User: What chemical problem does this site on the Deinococcus DUF309 domain-containing protein pose for a nanobody?

Target: MNPELRRGADLFNAGHWWEAHEAWEDVWRVSSGEERAFVQALILLAAALHKRWHHGSLAHRNFYKAEKYLGTLPDEYGGVDLRGLRQAVWQALETEGMHPQLPLE

Starting nanobody: QVQLQESGGGLVQAGGSLTLSCAVSGLILSLLVMGWFRQAPGKEREFVAAINGPGGSTYYTDSVKGRFTISRDNAKNTVFLQMNSLKPEDTAVYYCAADDPTGTGVSLLYEVYDYWGQGTQVTVSS

The two are predicted to dock like this:
């Protein structure tokens, strides 16, 4: 995984999803191409989890937005299994206490 | 039932001023993050300014700091964007957006926000 994304990944893995999205927005601001699509998807996945468990949202709007960006990327990108990530986040939206995991290296 | 409605756009000469308004219904303004975004033709919506719910903290993109001021009137359930010293590069459709508060911060990514107005055109002529 891109080292600049690691701080957000640490926060995401610990379930601090709003903080993760903030860290990733700093990277997103200077990114382009596939990297921008990837980081944008990460931000939206974190926002979806945050809104689900801290706002009680059941709409999952940011998850569906993230899927559009994930669909433009290879199944593995930046050392991350994107199909697996999508699945883990969906399960975490449906089940309290699950923390999807990103590789830290 | 949630509606955000922008007004106050128009044509103005460079150096001029405009005040945009965003009337909110169906939500309690003081409990929201309220933001302004703008979109020039062929470009992605970009963050302009936001005001965070109960705390009233304000945030601005660098290119508008010192020129634009976001404010709100909770009694009228209305957010304002005062735009001074306008430049041709400020030409865009301006959108009001809202989201639930998430601590003291705001999101710069437009796609995070759940509620949107229809947009109001601001055109700055040289």
């Amino acid at each position: 995984m891109n080292p600049e994304l690691r701080r957000g990944a640490d926060l995401f893995n610990a379930g601090h999803w709003w903080e993760a999205h903030e860290a990733w927005e700093d990277v997103w601001r200077v990114s382009s191409g596939e990297e921008r699509a990837f980081v944008q998807a990460l931000i939206l996945l974190a926002a979806a989890l945050h809104k689900r468990w801290h706002h009680g949202s059941l709409a999952h709007r940011n998850f569906y937005k993230a899927e559009k960006y994930l669909g433009t990327l290879p199944d593995e990108y930046g050392g991350v299994d994107l199909r697996g990530l999508r699945q883990a986040v969906w399960q975490a939206l449906e089940t309290e206490g699950m923390h999807p995991q990103l590789p830290l290296e | 039932q949630v509606q955000l409605q922008e007004s106050g756009g128009g044509l103005v000469q460079a150096g001029g001023s405009l005040t945009l308004s965003c009337a909110v219904s169906g939500l309690i303004l003081s409990l929201l993050v309220m933001g302004w975004f703008r979109q020039a033709p062929g470009k992605e919506r970009e963050f302009v300014a936001a005001i965070n719910g109960p705390g009233g903290s304000t945030y601005y993109t660098d290119s508008v700091k010192g020129r634009f001021t976001i404010s709100r009137d909770n009694a009228k359930n209305t957010v304002f964007l005062q735009m001074n010293s306008l430049k041709p590069e400020d030409t865009a459709v301006y959108y009001c957006a809202a989201d639930d508060p998430t601590g003291t911060g705001v999101s710069l990514l437009y796609e995070v926000y759940d509620y949107w107005g229809q947009g109001t055109q601001v055109t700055v002529s040289s």

Model: Its helices mix greasy side chains with charges of both signs, so a binder must cover hydrophobic surface while satisfying the polar groups beside it. All structures and binding changes here are a prediction model's judgments, not measurements.

Numbering is sequential along each chain. Residues from 99 upward belong to the binder's CDR3 loop; lower numbers are the target's unless stated. Each mutant is compared with the parent sequence, the best so far.

User: What does L109F/V112D do?

Model: Leu109 rests against Trp28, Gln40, Ile43 and Leu44; Val112 touches Ala47, its backbone bonding to Lys51. Predicted affinity falls sharply, and no reliable pose emerges. The ring may crowd its site, or the charge may suit nonpolar surroundings poorly.

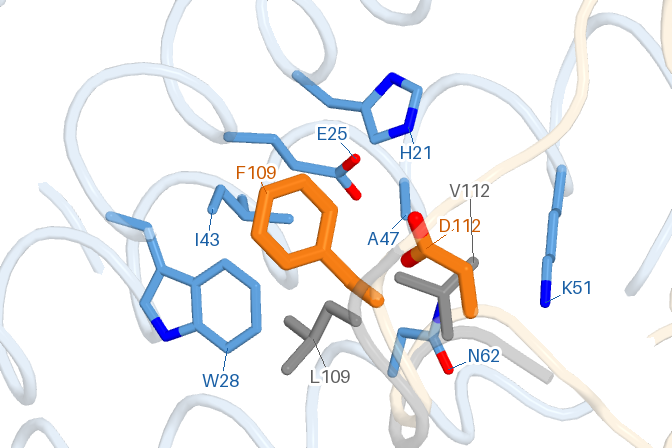
L109F/V112D overlaid on the parent pose near Trp28 and Ala47, with old side chains gray, new ones orange and target residues blue. Here and below, any dashes link polar atoms that lie close in one sampled model; the discussion ignores those that don't recur across predictions.

User: And T102N/E111N?

Model: Thr102 contacts Trp18. Glu111 hydrogen-bonds to Gln40, Tyr69 and, by its backbone, Lys65. The pair is strongly disfavored by the calculation. Asn102 adds His55 contacts, but the shorter, neutral Asn111 loses Gln40 and its packing against Tyr69, a possible cause.

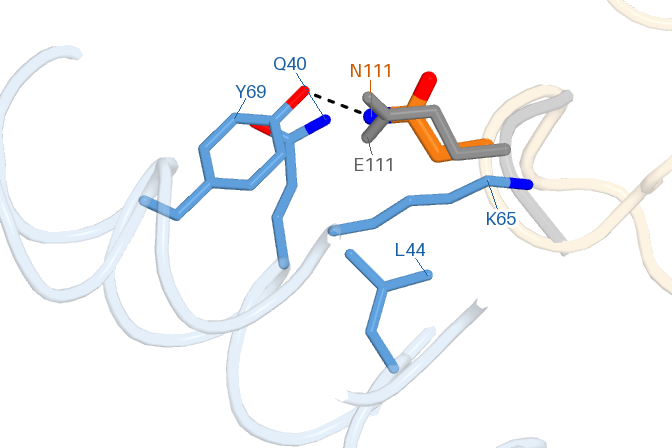
E111N with Gln40, Lys65 and Tyr69.

User: What about L108F/L109M?

Model: Leu108 bonds to Glu25 through its backbone, and Leu109 occupies the Trp28 patch. Predicted affinity increases, making this the parent sequence. Both positions keep their partners and Glu111 loses its Gln40 bond, so contacts don't explain the gain. Flexible methionine may simply fit better.

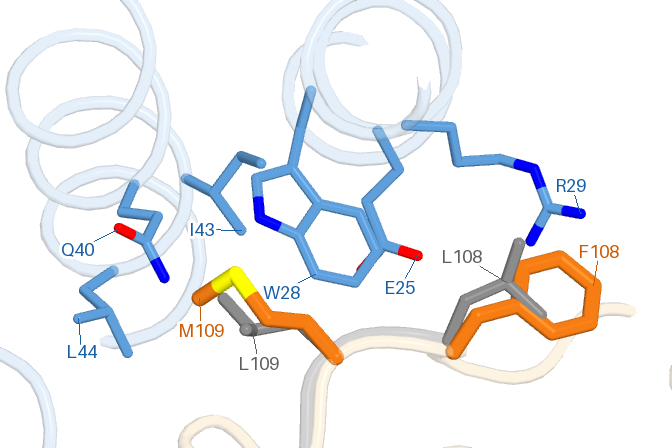
L108F/L109M with Glu25, Trp28 and Leu44.

User: How does P101A/T102K fare?

Model: Pro101's backbone bonds to His55, while Thr102 packs against and bonds to Trp18. The change is predicted to be harmless, without improving on the parent, which stays. Ala101 only grazes His55, but Lys102 and Asp100's backbone engage it, perhaps compensating.

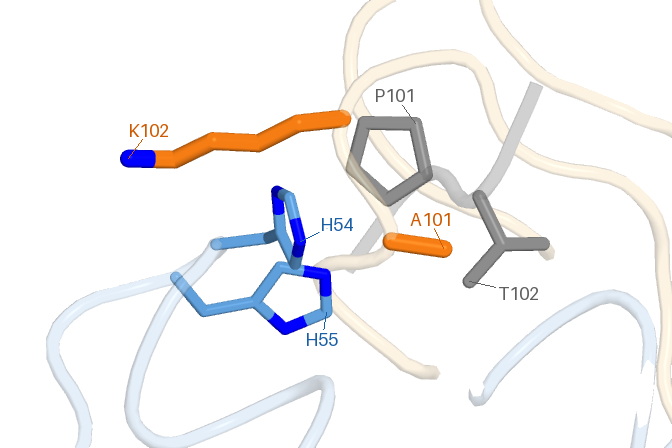
P101A/T102K near His55, with the parent overlaid on the new pose.

User: And D99A/F108M?

Model: Asp99 forms a salt bridge with Lys51; Phe108 has the backbone bond to Glu25. This mutant is much less likely to bind, by the model. Met108 keeps that bond and reaches Arg29, but Ala99 holds nothing, and the binder's framework Glu44 loses Arg36. Two missing salt bridges could explain it.

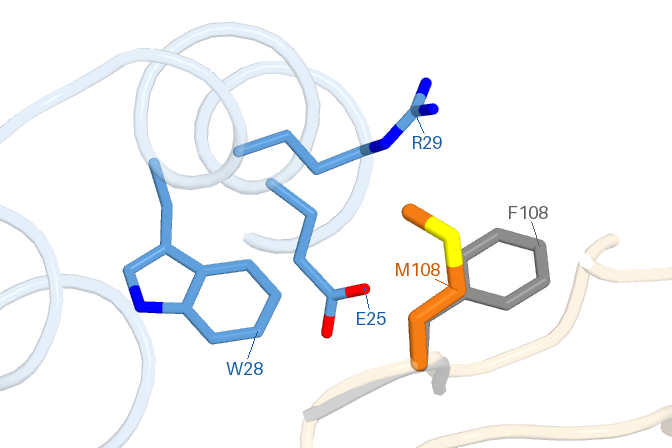
F108M with Glu25, Trp28 and Arg29.

User: What happens with Y113L/D114S?

Model: Tyr113's backbone bonds to Lys65, and Asp114 pairs with Lys51. Predicted affinity decreases. Leu113 merely brushes both lysines, and Ser114 replaces the salt bridge with a neutral hydrogen bond, probably a weaker hold.

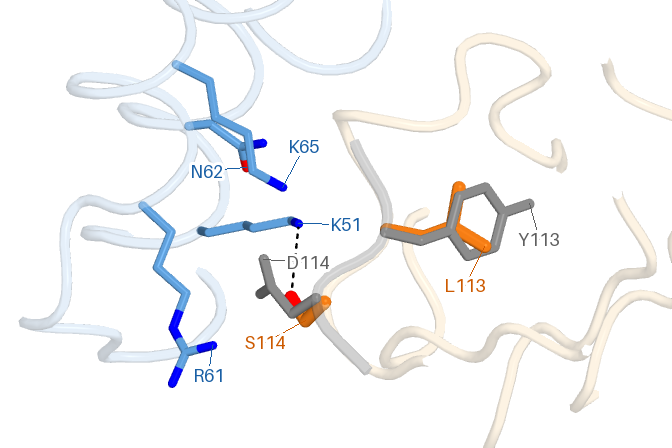
Y113L/D114S with Lys51 and Lys65.

User: And T102F/V112E/D114W?

Model: Thr102 meets Trp18, Val112 meets Ala47 and Lys51, and Asp114 also binds Lys51. The combination is predicted to be very harmful. With no dependable pose, added bulk and relocated charge are both suspects.

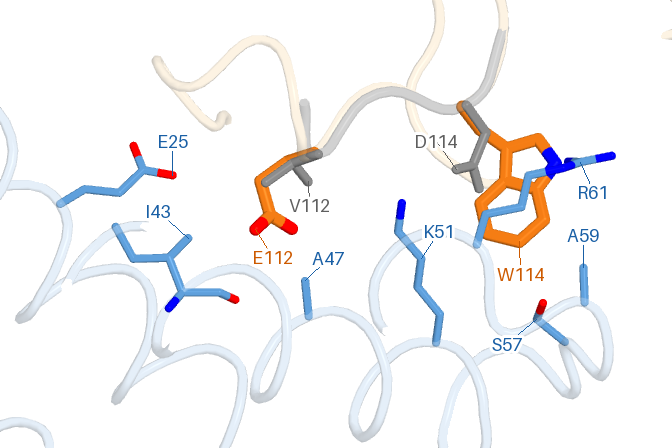
V112E/D114W overlaid on the parent pose near Ala47 and Lys51.

User: What of V106L/S107H/D114A?

Model: Val106 skims Trp18 and His21, Ser107 hydrogen-bonds to Glu25, and Asp114 pairs with Lys51. Predicted affinity falls steeply. The model cannot place the binder confidently, perhaps because a small hydroxyl and a carboxylate disappear together.

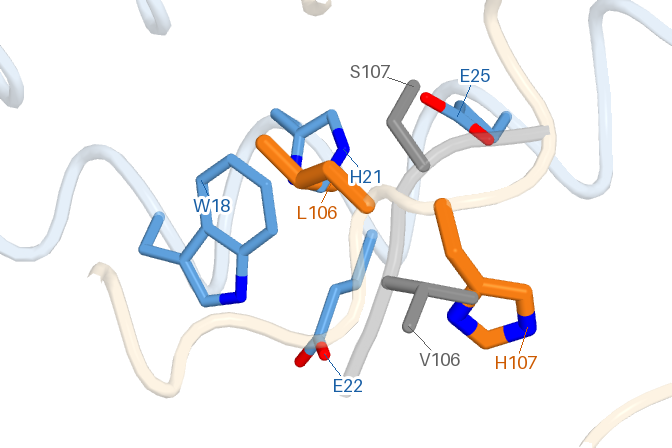
V106L/S107H overlaid on the parent pose near His21 and Glu25.

User: How about P101N/V112I?

Model: Pro101 bonds to His55, and Val112 lies against Ala47. The calculation disfavors this mutant. Asn101 bonds to His50 and His55 and Ile112 reaches Ile43, though Asp100 leaves His55. These mostly richer contacts don't account for the decline.

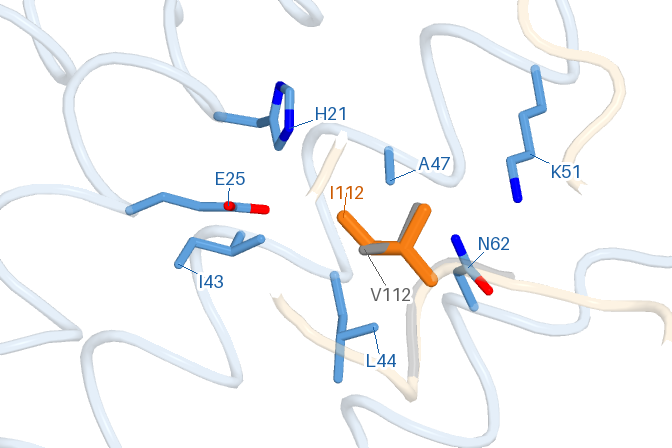
V112I with Ile43, Ala47 and Lys51.

User: And T102F/Y113E?

Model: Thr102 engages Trp18, and Tyr113's backbone holds Lys65. Binding becomes far less likely, by the model, and the pose is uncertain. Both Phe102 mutants share this result, hinting at crowding, though neither isolates the ring.

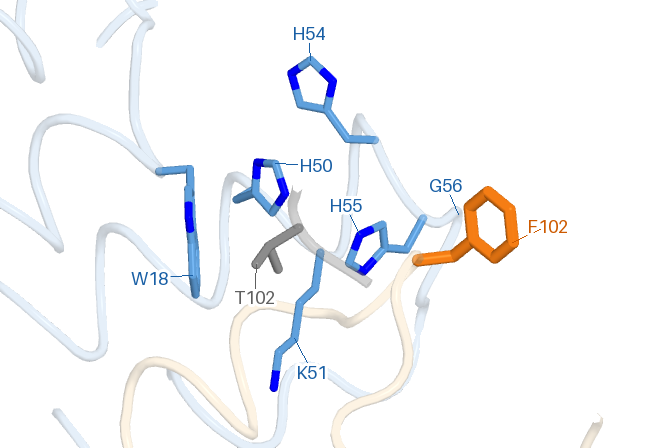
T102F overlaid on the parent pose near Trp18, His50 and His55.

User: What does G55S/T102S/G105S do?

Model: The binder's Gly55, in CDR2, has no lasting contact; Thr102 sits on Trp18, and Gly105 grazes Glu22. Predicted affinity rises, and this becomes the parent sequence. The binder's Ser55 stays unengaged, Ser102 bonds to the target's His50 and His55, and Ser105 bonds to Trp18 and Glu22. Small hydroxyls seem to suit this polar edge, though neither is tested alone.

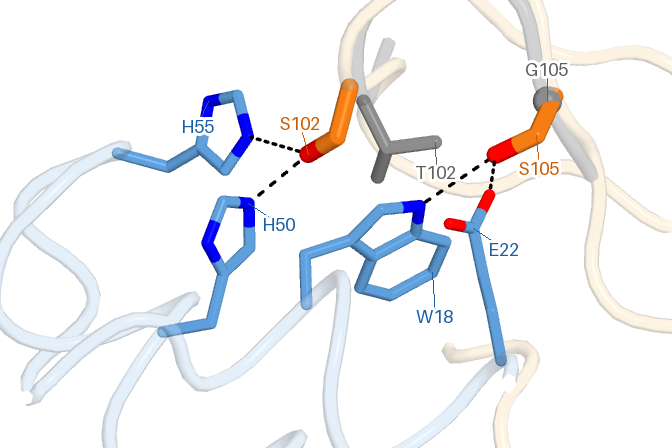
T102S/G105S with Trp18, Glu22, His50 and His55.

User: And P101I/S107D?

Model: Pro101 bonds to His55, and Ser107 to Glu25. The pair is heavily disfavored by the calculation. Ile101 packs against Trp18, Lys51 and His55, while Ser102 loses Trp18 and His50. Asp107 bonds to His21 but sits near Glu25, where like charges probably repel.

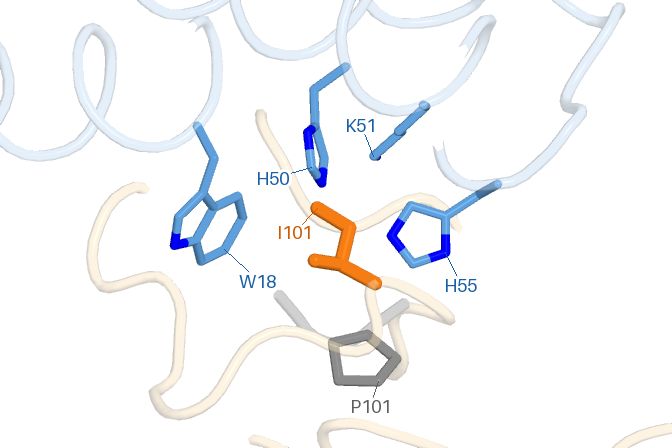
P101I with Trp18, Lys51 and His55.

User: What about F108R/E111D?

Model: In this parent, Phe108 leans on Arg29 besides bonding to Glu25; Glu111 contacts Leu44, Lys65 and Tyr69. Predicted affinity decreases. Asp111 keeps those partners and adds Asn62, whereas Arg108 loses Arg29, plausibly because both are positive.

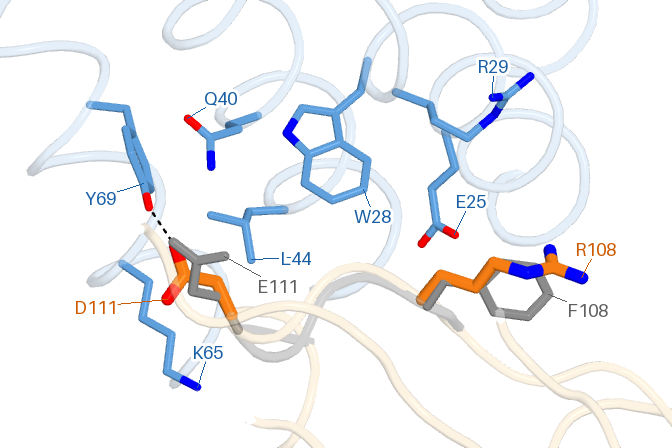
F108R/E111D with Arg29, Leu44 and Tyr69.

User: And M109K/Y115W?

Model: Met109 covers Trp28, Gln40, Ile43 and Leu44; Tyr115 has no stable partner. The change is predicted to be severely harmful, leaving no trustworthy pose. Burying lysine's charge in a largely hydrophobic patch is the likelier problem.

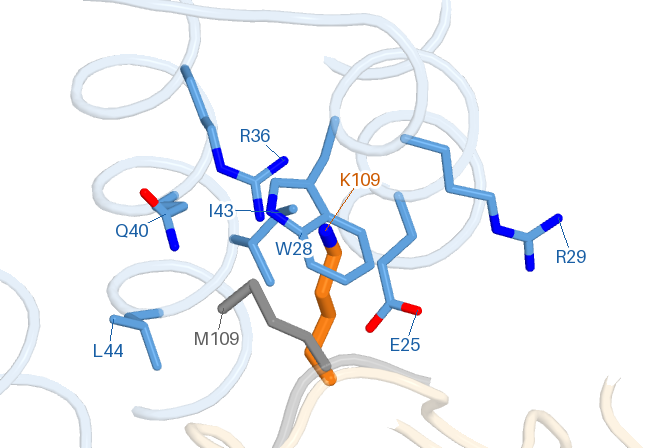
M109K overlaid on the parent pose near Trp28, Ile43 and Leu44.

User: How does D99N/S102T/F108S fare?

Model: Asp99 pairs with Lys51, Ser102 bonds to His50 and His55, and Phe108 rests on Arg29. Predicted affinity falls a long way. Asn99 offers Lys51 only a neutral bond, Thr102 drops both histidine bonds, and Ser108 gains a Glu25 bond but loses Arg29. Any of these losses could contribute.

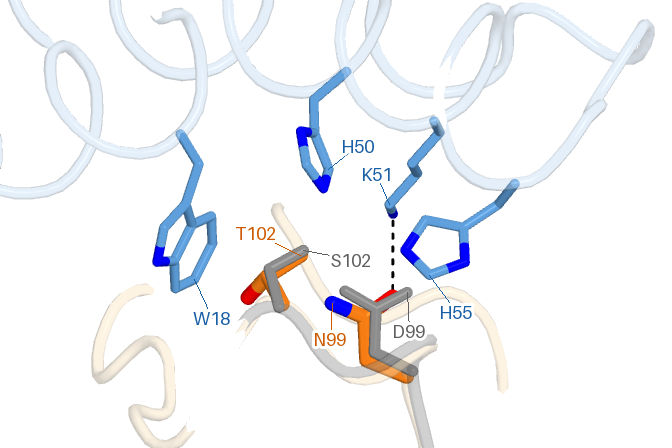
D99N/S102T with Trp18, His50 and Lys51.

User: And D100L/P101V?

Model: Asp100 lies against His55, to which Pro101's backbone bonds. This mutant is more likely to bind, by the model, and becomes the parent sequence. Leu100 makes only glancing contacts, but Val101 packs against Trp18, Lys51 and His55. Tyr115 gains Arg61 and Glu111 regains Gln40, while Ser102 loses Trp18 and His50. Nonpolar packing may help; Ile101 packed similarly, which points toward Asp107 as that earlier mutant's problem.

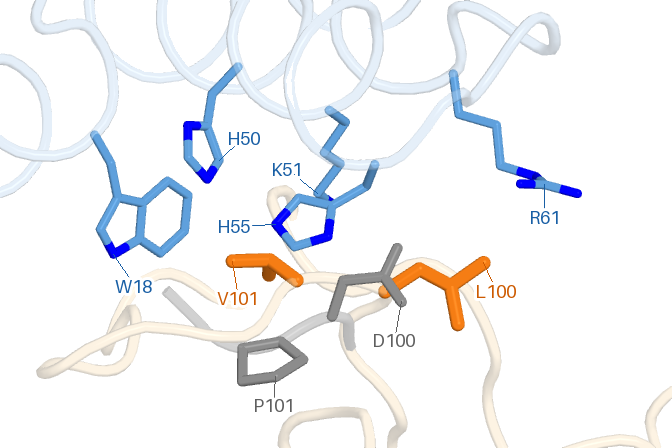
D100L/P101V with Trp18, Lys51, His55 and Arg61.

User: What happens with S105N/F108L?

Model: Ser105 bonds to Trp18 and Glu22, and Phe108 contacts Glu25 and Arg29. Predicted affinity decreases greatly. Asn105 loses both bonds, Leu108 misses Arg29, and Glu111 releases Gln40. The hydroxyl, the ring or both apparently matter.

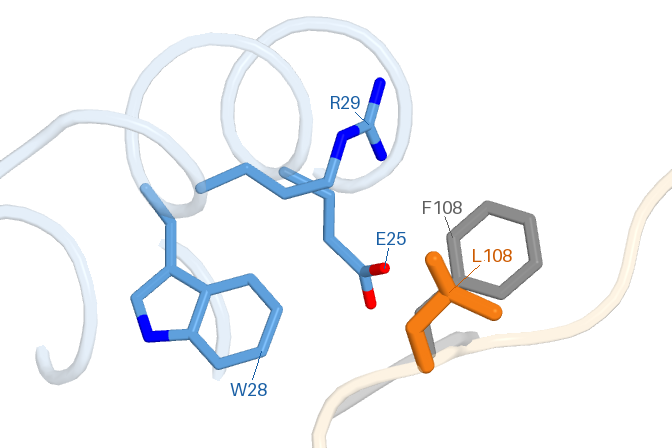
F108L with Glu25, Trp28 and Arg29.

User: And S107I/V112Q?

Model: Ser107 bonds to Glu25; Val112 now touches Trp18, its backbone bonding to Lys51 and Asn62. The calculation strongly disfavors the pair and settles on no clear pose. Isoleucine cannot replace the hydroxyl's bond, and glutamine may be too long or polar.

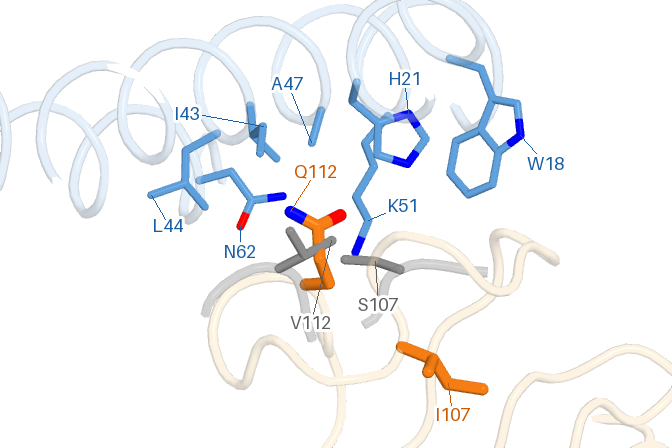
S107I/V112Q overlaid on the parent pose near Trp18, His21 and Lys51.

User: Which design comes out best, and what does this target want?

Model: The best carries G55S/D100L/P101V/T102S/G105S/L108F/L109M, with a confidently modelled interface and much higher predicted affinity than the start.

Final nanobody: QVQLQESGGGLVQAGGSLTLSCAVSGLILSLLVMGWFRQAPGKEREFVAAINGPSGSTYYTDSVKGRFTISRDNAKNTVFLQMNSLKPEDTAVYYCAADLVSGTSVSFMYEVYDYWGQGTQVTVSS

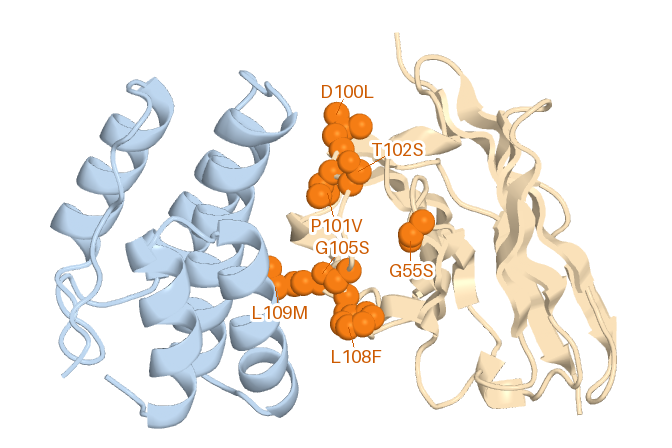
The final complex, target pale blue and binder pale orange, with changed side chains as orange spheres.

Mutations always came in groups, so individual preferences are inferences. The predictions favor methionine at 109 on the Trp28, Ile43 and Leu44 patch, phenylalanine at 108 against Arg29, and compact valines at 101 and 112 beside Trp18. Around this core they favor small serines at 102, 105 and 107, the last two bonding to Glu22 and Glu25. Acids complete the interface: Asp99 and Asp114 at Lys51, Glu111 reaching Gln40 and Tyr69, and the binder's Glu44 at Arg36. Tyr113 holds Lys65, and Tyr115 joins Asp114 at Arg61.

The predictions argue against neutralizing the CDR3 acids at 99, 111 and 114, placing charge at 109 or 112, adding rings at 102 or 109, and setting like charges beside Glu25 or Arg29.